# A minibinder against a target's exposed helix

A tryptophan stands out near one end of a helical site on the target, a dinitrogenase iron-molybdenum cofactor biosynthesis domain-containing protein from Propionispora. All structures and changes in binding here are computed, with no measurement to confirm them.

Target: MPFRVAVASDDGRLINRHFAKTEQFWIFKLVDGRFYLDEVRDVQPVAYDNHQEKLLRIVEGIEDCGMAVASEIGPGAAVIMGQKGMEPFVTGDTVEEALARIAWRQQKNYIAMHAEKRARQNCIRIFK

Starting binder: QSREEFMIRKFKKKDKAHQKTAKRLEKEYKKASGKEKKKIKKELLKNTKKFIKLVRKFKAKLQ

Predicted starting complex, target first:
């Protein structure tokens, strides 16, 4: 599965919604170093007895994503995201600007991971 | 950005240099015997540890 990012936005251009208040997530997938819009995923309007249950259901609705991007992300949401391996990313940038920075980080992570793996494999091969 | 591109190019250059050294040491290891093999293993481990430190510094600049 490609790396996916859920963006809290009204229009897919501006990162203008709080994570807990967004009505939709714009889901982008990373392919060959670039993000592409995959879908716009509505947040289901359900009655909640408490704020923590609401946050859990929102995070569950985007658990296929490795990162959630919003103008604000509260500590309760961030804890739930962390438990599910999802990175919170808070920014006031445009969607285009934020995705460019995220793609850059993923490129560096990929390069570093492969370089380290190759270096370790050289040792394993020789020490047999 | 051009600063980030420079960082990647600089790291890739160091990765390439490490791979070249590792390949040379592997070739020498296959031809060596006894005490020479042990010396070459030690040198490869040293160079690998040094390179992994560089990888960790490169990753840290993501933060």
């Amino acid at each position: 599965m490609p790396f996916r990012v859920a963006v809290a936005s009204d229009d897919g251009r501006l990162i203008n919604r709080h994570f807990a208040k967004t009505e939709q997530f714009w889901i982008f997938k990373l392919v060959d170093g670039r993000f592409y819009l995959d879908e716009v995923r509505d947040v289901q309007p359900v009655a909640y007895d408490n704020h923590q249950e609401k946050l859990l259901r929102i995070v569950e609705g985007i658990e296929d994503c490795g990162m959630a991007v919003a103008s604000e992300i509260g500590p309760g949401a961030a804890v739930i995201m962390g438990q599910k391996g999802m990175e919170p990313f808070v920014t006031g940038d445009t969607v285009e600007e934020a995705l460019a920075r995220i793609a850059w980080r993923q490129q560096k992570n990929y390069i570093a991971m492969h370089a380290e793996k190759r270096a370790r494999q050289n040792c394993i091969r020789i020490f047999k | 950005q051009s600063r980030e591109e420079f960082m990647i190019r600089k790291f890739k250059k160091k990765d390439k240099a490490h791979q070249k050294t590792a390949k040379r040491l592997e070739k020498e290891y296959k031809k060596a015997s006894g005490k020479e093999k042990k010396k070459i293993k030690k040198e490869l481990l040293k160079n690998t540890k040094k390179f992994i430190k560089l990888v960790r510094k490169f990753k840290a600049k993501l933060q």

The binder lays two helices along the site. Mutations always belong to the binder, and residues numbered 100 or higher to the target. Each variant is compared with the baseline, the best design so far.

## Trp104 and the binder's termini

Binder Glu4 rests on Trp104, while Gln63 has no steady partner. With p.Glu4Arg/p.Gln63Val, would binding suffer?

Result: No, predicted binding improves, and this becomes the baseline. Arg4 still meets Trp104, and Val63 forms a backbone hydrogen bond to it. Arginine suits aromatic faces, but either mutation could be responsible.

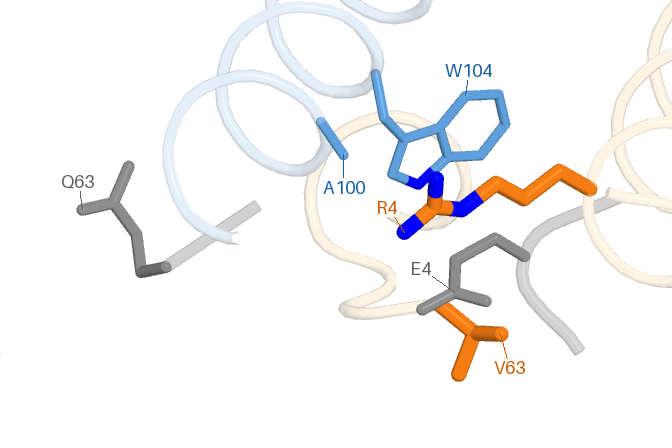
p.Glu4Arg/p.Gln63Val near Ala100 and Trp104, with old side chains gray, new ones orange and target residues blue. Each close-up shows one of several predicted models, with close polar atoms joined by dashes; the description keeps to bonds found in a majority of the models.

Ile8 touches Trp104 and Ile111; Lys59 touches Ala112 and makes a backbone hydrogen bond with Lys108. How does p.Ile8Leu/p.Lys59Ala compare?

Result: Modelled binding is about the same, so the baseline stays. Leu8 loses Ile111 and Ala59 loses Ala112, perhaps offset by new packing elsewhere on Ala115 and Phe127.

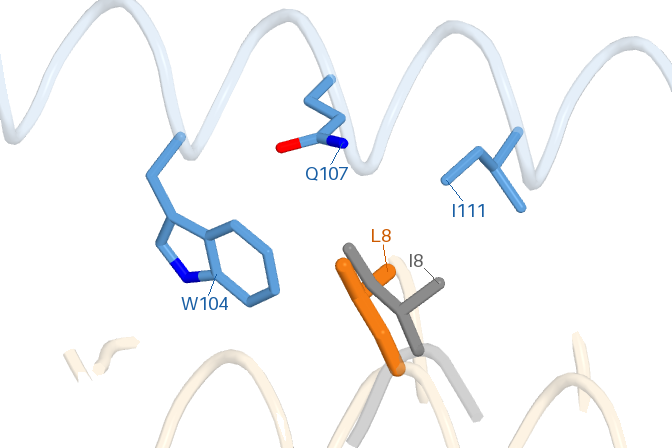
p.Ile8Leu beside Trp104, Gln107 and Ile111.

Arg4 lies on Trp104, Ala22 on Asn122 and Leu45 on Phe127. Is it true that p.Arg4Glu/p.Ala22Asn/p.Leu45Ala would impair recognition?

Result: True, predicted recognition declines. Glu4 keeps its contact, but Asn22 and Ala45 only graze their partners, and Leu44 and Thr48 leave Cys123. Shrinking the leucine may loosen this end.

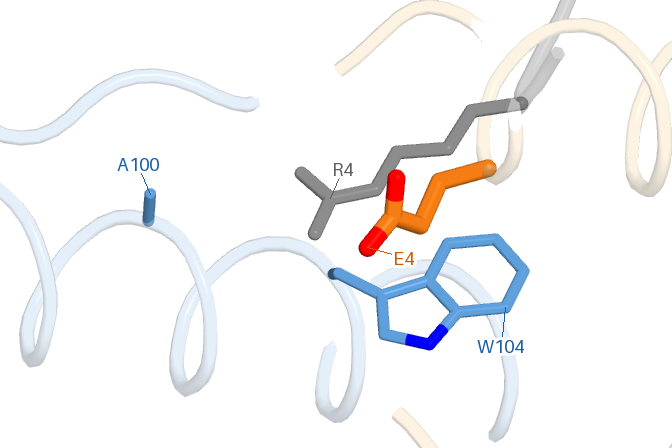
p.Arg4Glu near Ala100 and Trp104.

## The middle of the site

Ile52 contacts Glu116 and Arg120, Val55 contacts Ala112, and Lys61 has a backbone hydrogen bond with Lys108. Would skipping p.Ile52Tyr/p.Val55Leu/p.Lys61Asp mean missing a better binder?

Result: No, computed binding declines. Leu55 adds Glu116, but Tyr52 loses Arg120, Asp61 loses the bond, and Thr48 leaves Ala119 and Cys123. The extra bulk may push the helices apart.

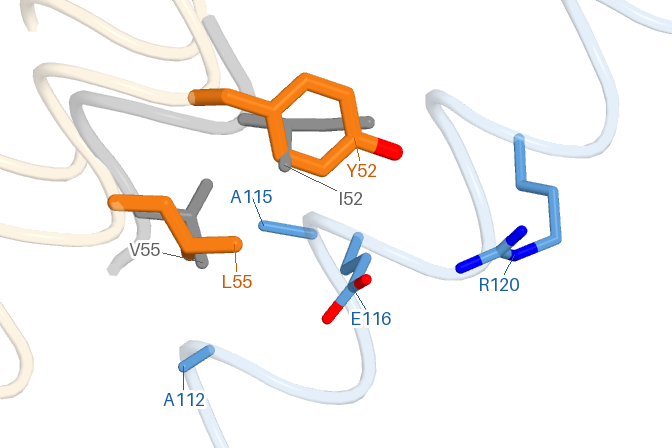
p.Val55Leu/p.Ile52Tyr with Ala112, Ala115, Glu116 and Arg120.

Asp15 forms a salt bridge with Arg118, Phe51 covers Ala115 and Ala119, and Lys59 meets Lys108 and Ala112. Would p.Asp15Asn/p.Phe51Tyr/p.Lys59Phe hurt binding?

Result: Yes, predicted binding falls sharply, and no reliable arrangement emerges. Asparagine removes a charge and tyrosine brings a hydroxyl toward nonpolar alanines; either might contribute.

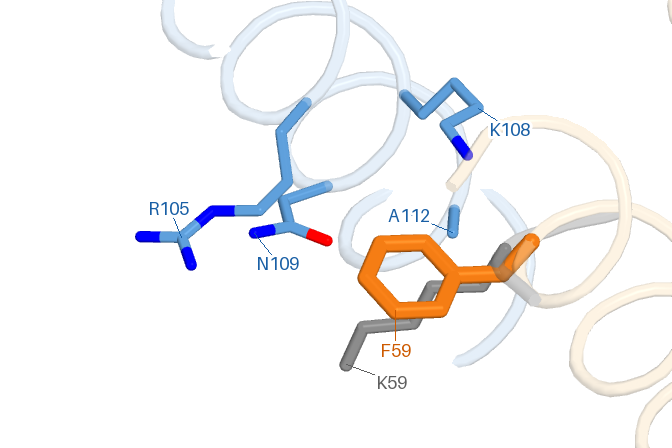
p.Lys59Phe laid onto the earlier pose, near Arg105, Lys108, Asn109 and Ala112.

## The two ends and their flanks

Lys41 lies against Ile126 and Phe127, and Val63 bonds to Trp104 through its backbone. How does p.Lys41Arg/p.Val63Leu bind by comparison?

Result: About equally in the model, so it is not adopted. Arg41 keeps only Phe127. Leu63 retains the hydrogen bond, which needs no particular side chain.

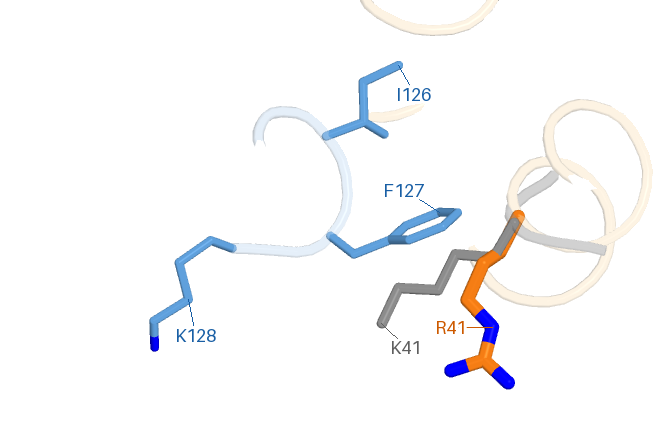
p.Lys41Arg beside Ile126, Phe127 and Lys128.

Phe11 covers Ile111 and Ala115, Lys41 meets Ile126 and Phe127, and Leu62 brushes Lys108. True or false: does p.Phe11Trp/p.Lys41Val/p.Leu62Gln impair recognition?

Result: False, predicted recognition holds steady, and the baseline stands. Trp11 keeps both partners, suggesting room for a larger ring. Val41 keeps Phe127, and Gln62 has no lasting contact.

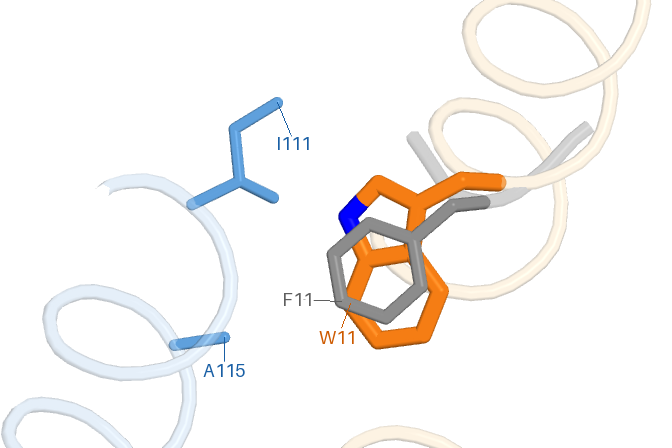
p.Phe11Trp against Ile111 and Ala115.

Leu44 sits on Cys123 and Ile126, Ile52 on Glu116 and Arg120, and Phe58 on Lys108 and Ile111. Would omitting p.Leu44Met/p.Ile52Tyr/p.Phe58Met forfeit an improvement?

Result: No, modelled binding weakens and the binder relocates. Tyr52 meets target Phe28 and hydrogen-bonds to the backbone of target Gly12, Met44 skims target Trp26, and Met58 has no steady partner. The original fit has probably been disrupted.

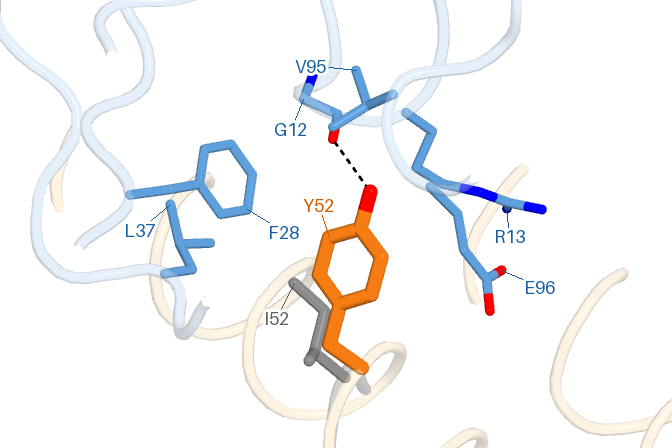
p.Ile52Tyr near target Gly12, Arg13, Phe28, Leu37, Val95 and Glu96, with the old binder laid onto the new pose.

## Arg118 and the first binder helix

Gln19 leans on Arg118, and Glu26 on Ile126. Would binding suffer with p.Gln19Trp/p.Glu26Met?

Result: Yes, it is predicted to weaken. Trp19 adds Asn122, but Met26 disengages, Tyr29 leaves Ile126 and Leu44 leaves Cys123. Those losses may outweigh the gain.

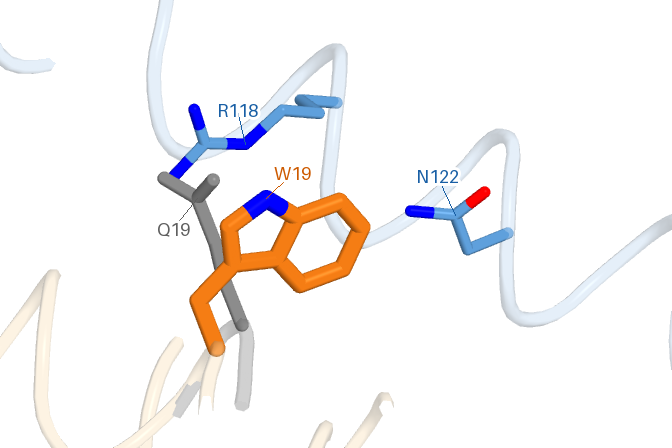
p.Gln19Trp beside Arg118 and Asn122.

Asp15 pairs with Arg118, Glu26 touches Ile126, and Phe58 covers Lys108 and Ile111. How does p.Asp15Trp/p.Glu26Ile/p.Phe58Lys compare?

Result: Computed binding is far weaker, with no dependable placement. Losing the salt bridge could matter, as could putting a lysine beside the positive Lys108.

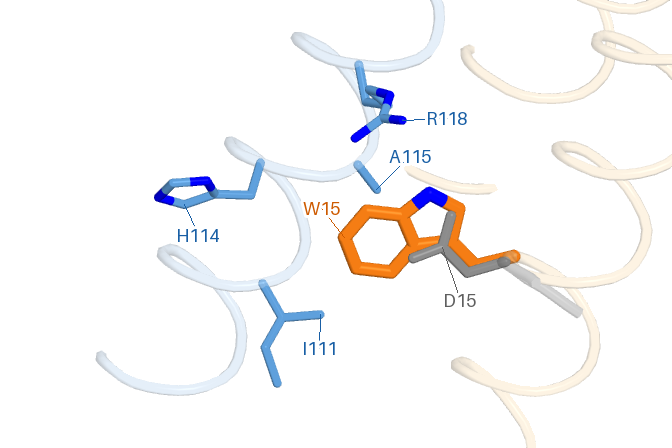
p.Asp15Trp with Ile111, His114, Ala115 and Arg118.

Ile8 touches Trp104 and Ile111, Gln19 touches Arg118, and Lys59 meets Lys108 and Ala112. Is it true that p.Ile8Leu/p.Gln19Met/p.Lys59Gln impairs recognition?

Result: Not true; predicted recognition improves, giving a new baseline. Leu8 keeps only Trp104, and Met19 stays on Arg118. Gln59 keeps both partners and adds a hydrogen bond to Asn109. That bond is a plausible source of the gain, though it is not tested alone.

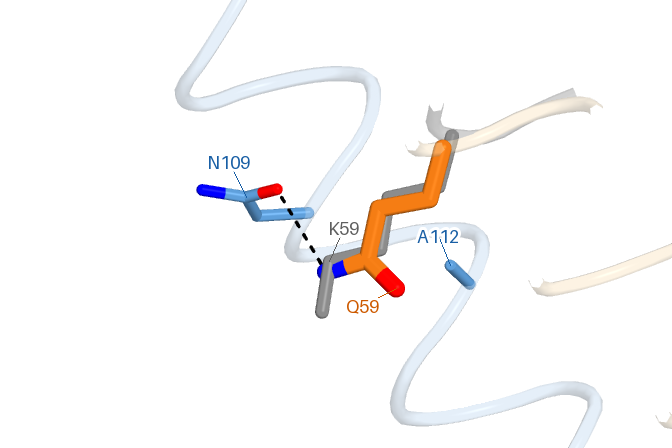
p.Lys59Gln beside Asn109 and Ala112.

## Along the second binder helix

Phe51 covers Ala115 and Ala119, Phe58 covers Lys108 and Ile111, and Lys61 makes a backbone bond with Lys108. Would passing over p.Phe51Tyr/p.Phe58Tyr/p.Lys61Ser cost a better binder?

Result: No, expected binding drops steeply, and the complex cannot be modelled with confidence. The added hydroxyls may fit poorly against nonpolar surfaces.

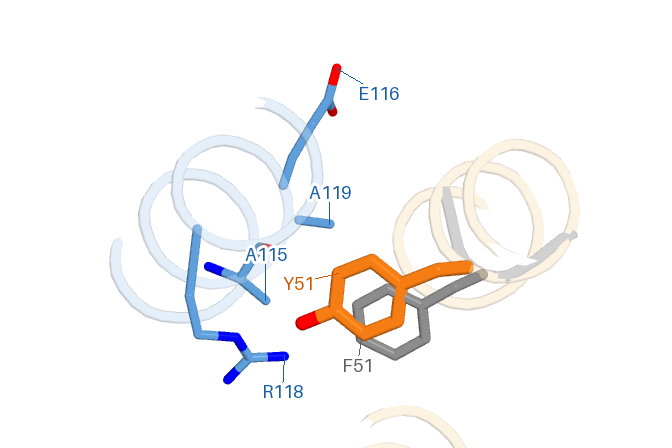
p.Phe51Tyr laid onto the earlier pose, near Ala115, Glu116, Arg118 and Ala119.

Leu45 contacts Phe127, Thr48 contacts Ala119 and Cys123, and Phe58 contacts Lys108 and Ile111. Would p.Leu45Phe/p.Thr48Ile/p.Phe58Asp harm binding?

Result: Yes, the predicted loss is large and the binder's position uncertain. Aspartate is a poor partner for Ile111, and the two larger side chains may crowd the interface.

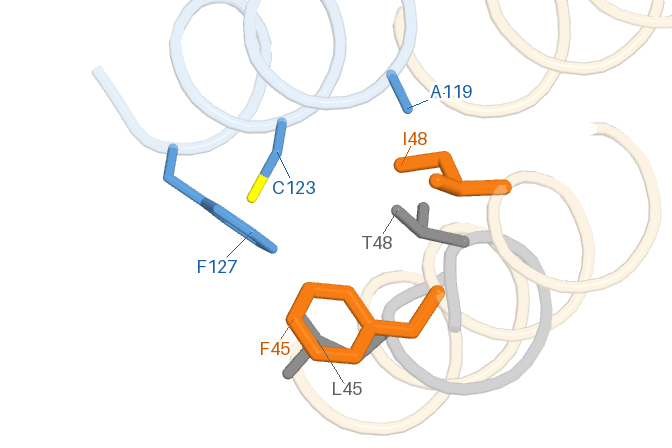
p.Thr48Ile/p.Leu45Phe with Ala119, Cys123 and Phe127.

## The rims and the center

In this baseline, Glu26 touches Ile126 and forms a salt bridge with Arg125. Lys41 rests on Phe127, and Lys61 has its backbone bond with Lys108. How does p.Glu26Ser/p.Lys41Glu/p.Lys61Val fare?

Result: Modelled binding is much weaker, without a trustworthy structure. Serine cannot form the salt bridge, one possible cause among the mutations.

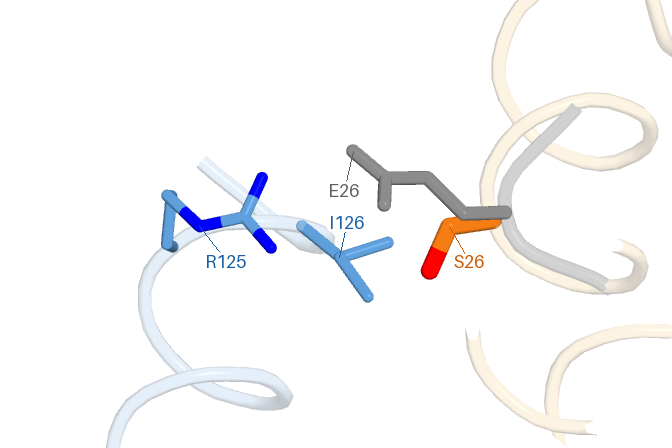
p.Glu26Ser laid onto the earlier pose, near Arg125 and Ile126.

Met7 touches Trp104, while Lys13 and Ala22 currently have no steady partners. True or false: does p.Met7His/p.Lys13Arg/p.Ala22Val impair recognition?

Result: False, predicted recognition improves, and all three are carried forward. His7 stays on Trp104, Arg13 remains unpartnered, and Val22 reaches Asn122. Leu44 regains Cys123 and Val55 adds Ala115, suggesting a snugger fit.

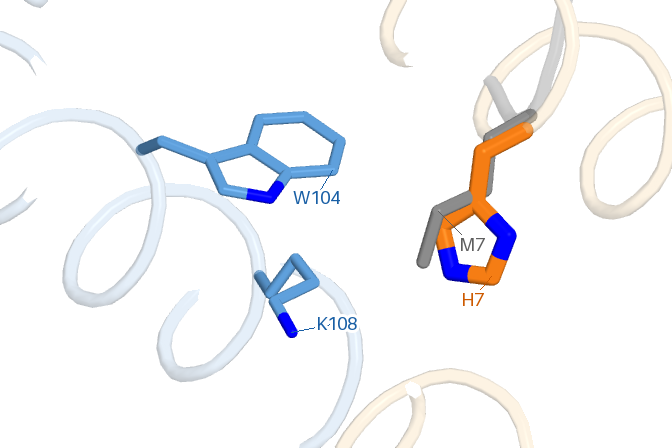
p.Met7His beside Trp104 and Lys108.

Lys41 lies on Phe127, and Phe51 spans Ala115 and Ala119. Would discarding p.Lys41Met/p.Phe51Leu mean missing a better binder?

Result: No, computed binding is far weaker. Met41 keeps Phe127, but Leu51 loses Ala119, and contacts elsewhere with Trp104, Glu116 and Phe127 disappear. Variants with arginine or valine at 41 held steady, so the missing ring is the likelier cause.

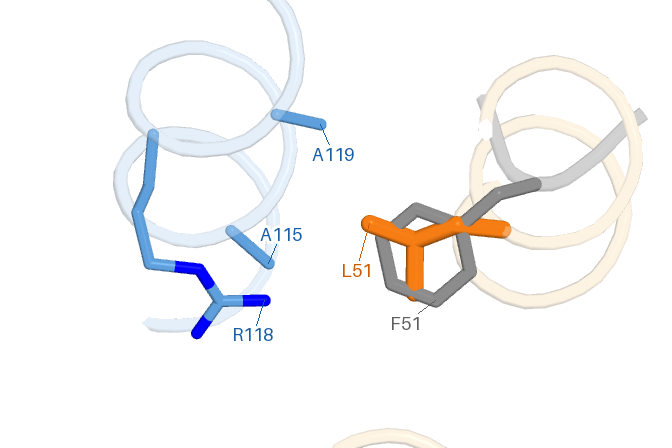
p.Phe51Leu with Ala115, Arg118 and Ala119.

## What the target wants

The best design carries p.Glu4Arg/p.Met7His/p.Ile8Leu/p.Lys13Arg/p.Gln19Met/p.Ala22Val/p.Lys59Gln/p.Gln63Val. Its interface is confidently modelled, and its predicted binding is far better than the starting binder's.

Final binder: QSRREFHLRKFKRKDKAHMKTVKRLEKEYKKASGKEKKKIKKELLKNTKKFIKLVRKFQAKLV

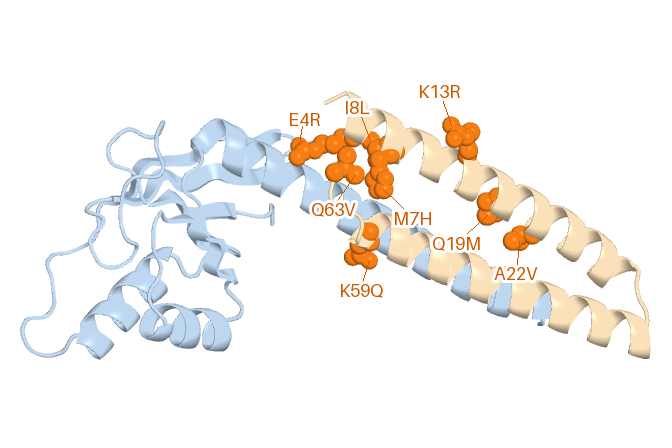
The final complex, with the target pale blue, the binder pale orange and side chains that differ from the start as orange spheres.

The predictions favor phenylalanine at binder position 51, over Ala115 and Ala119, and at 58, against Lys108 and Ile111. Every variant replacing either fares worse, even with tyrosine, although other mutations always come along. Position 11 accepts phenylalanine or tryptophan. Leu44, Leu45, Thr48, Ile52 and Val55 provide packing from Ala112 to Phe127 that appears sensitive to side-chain size.

Around this core, the predictions favor acidic Asp15 and Glu26 opposite Arg118 and Arg125, and Arg4, His7 and Leu8 around Trp104. They also favor glutamine at 59 for Asn109, valine at 22 for Asn122, and keeping Lys61. They argue against removing those acids, adding bulk at 52, or placing polar groups where the phenylalanines sit.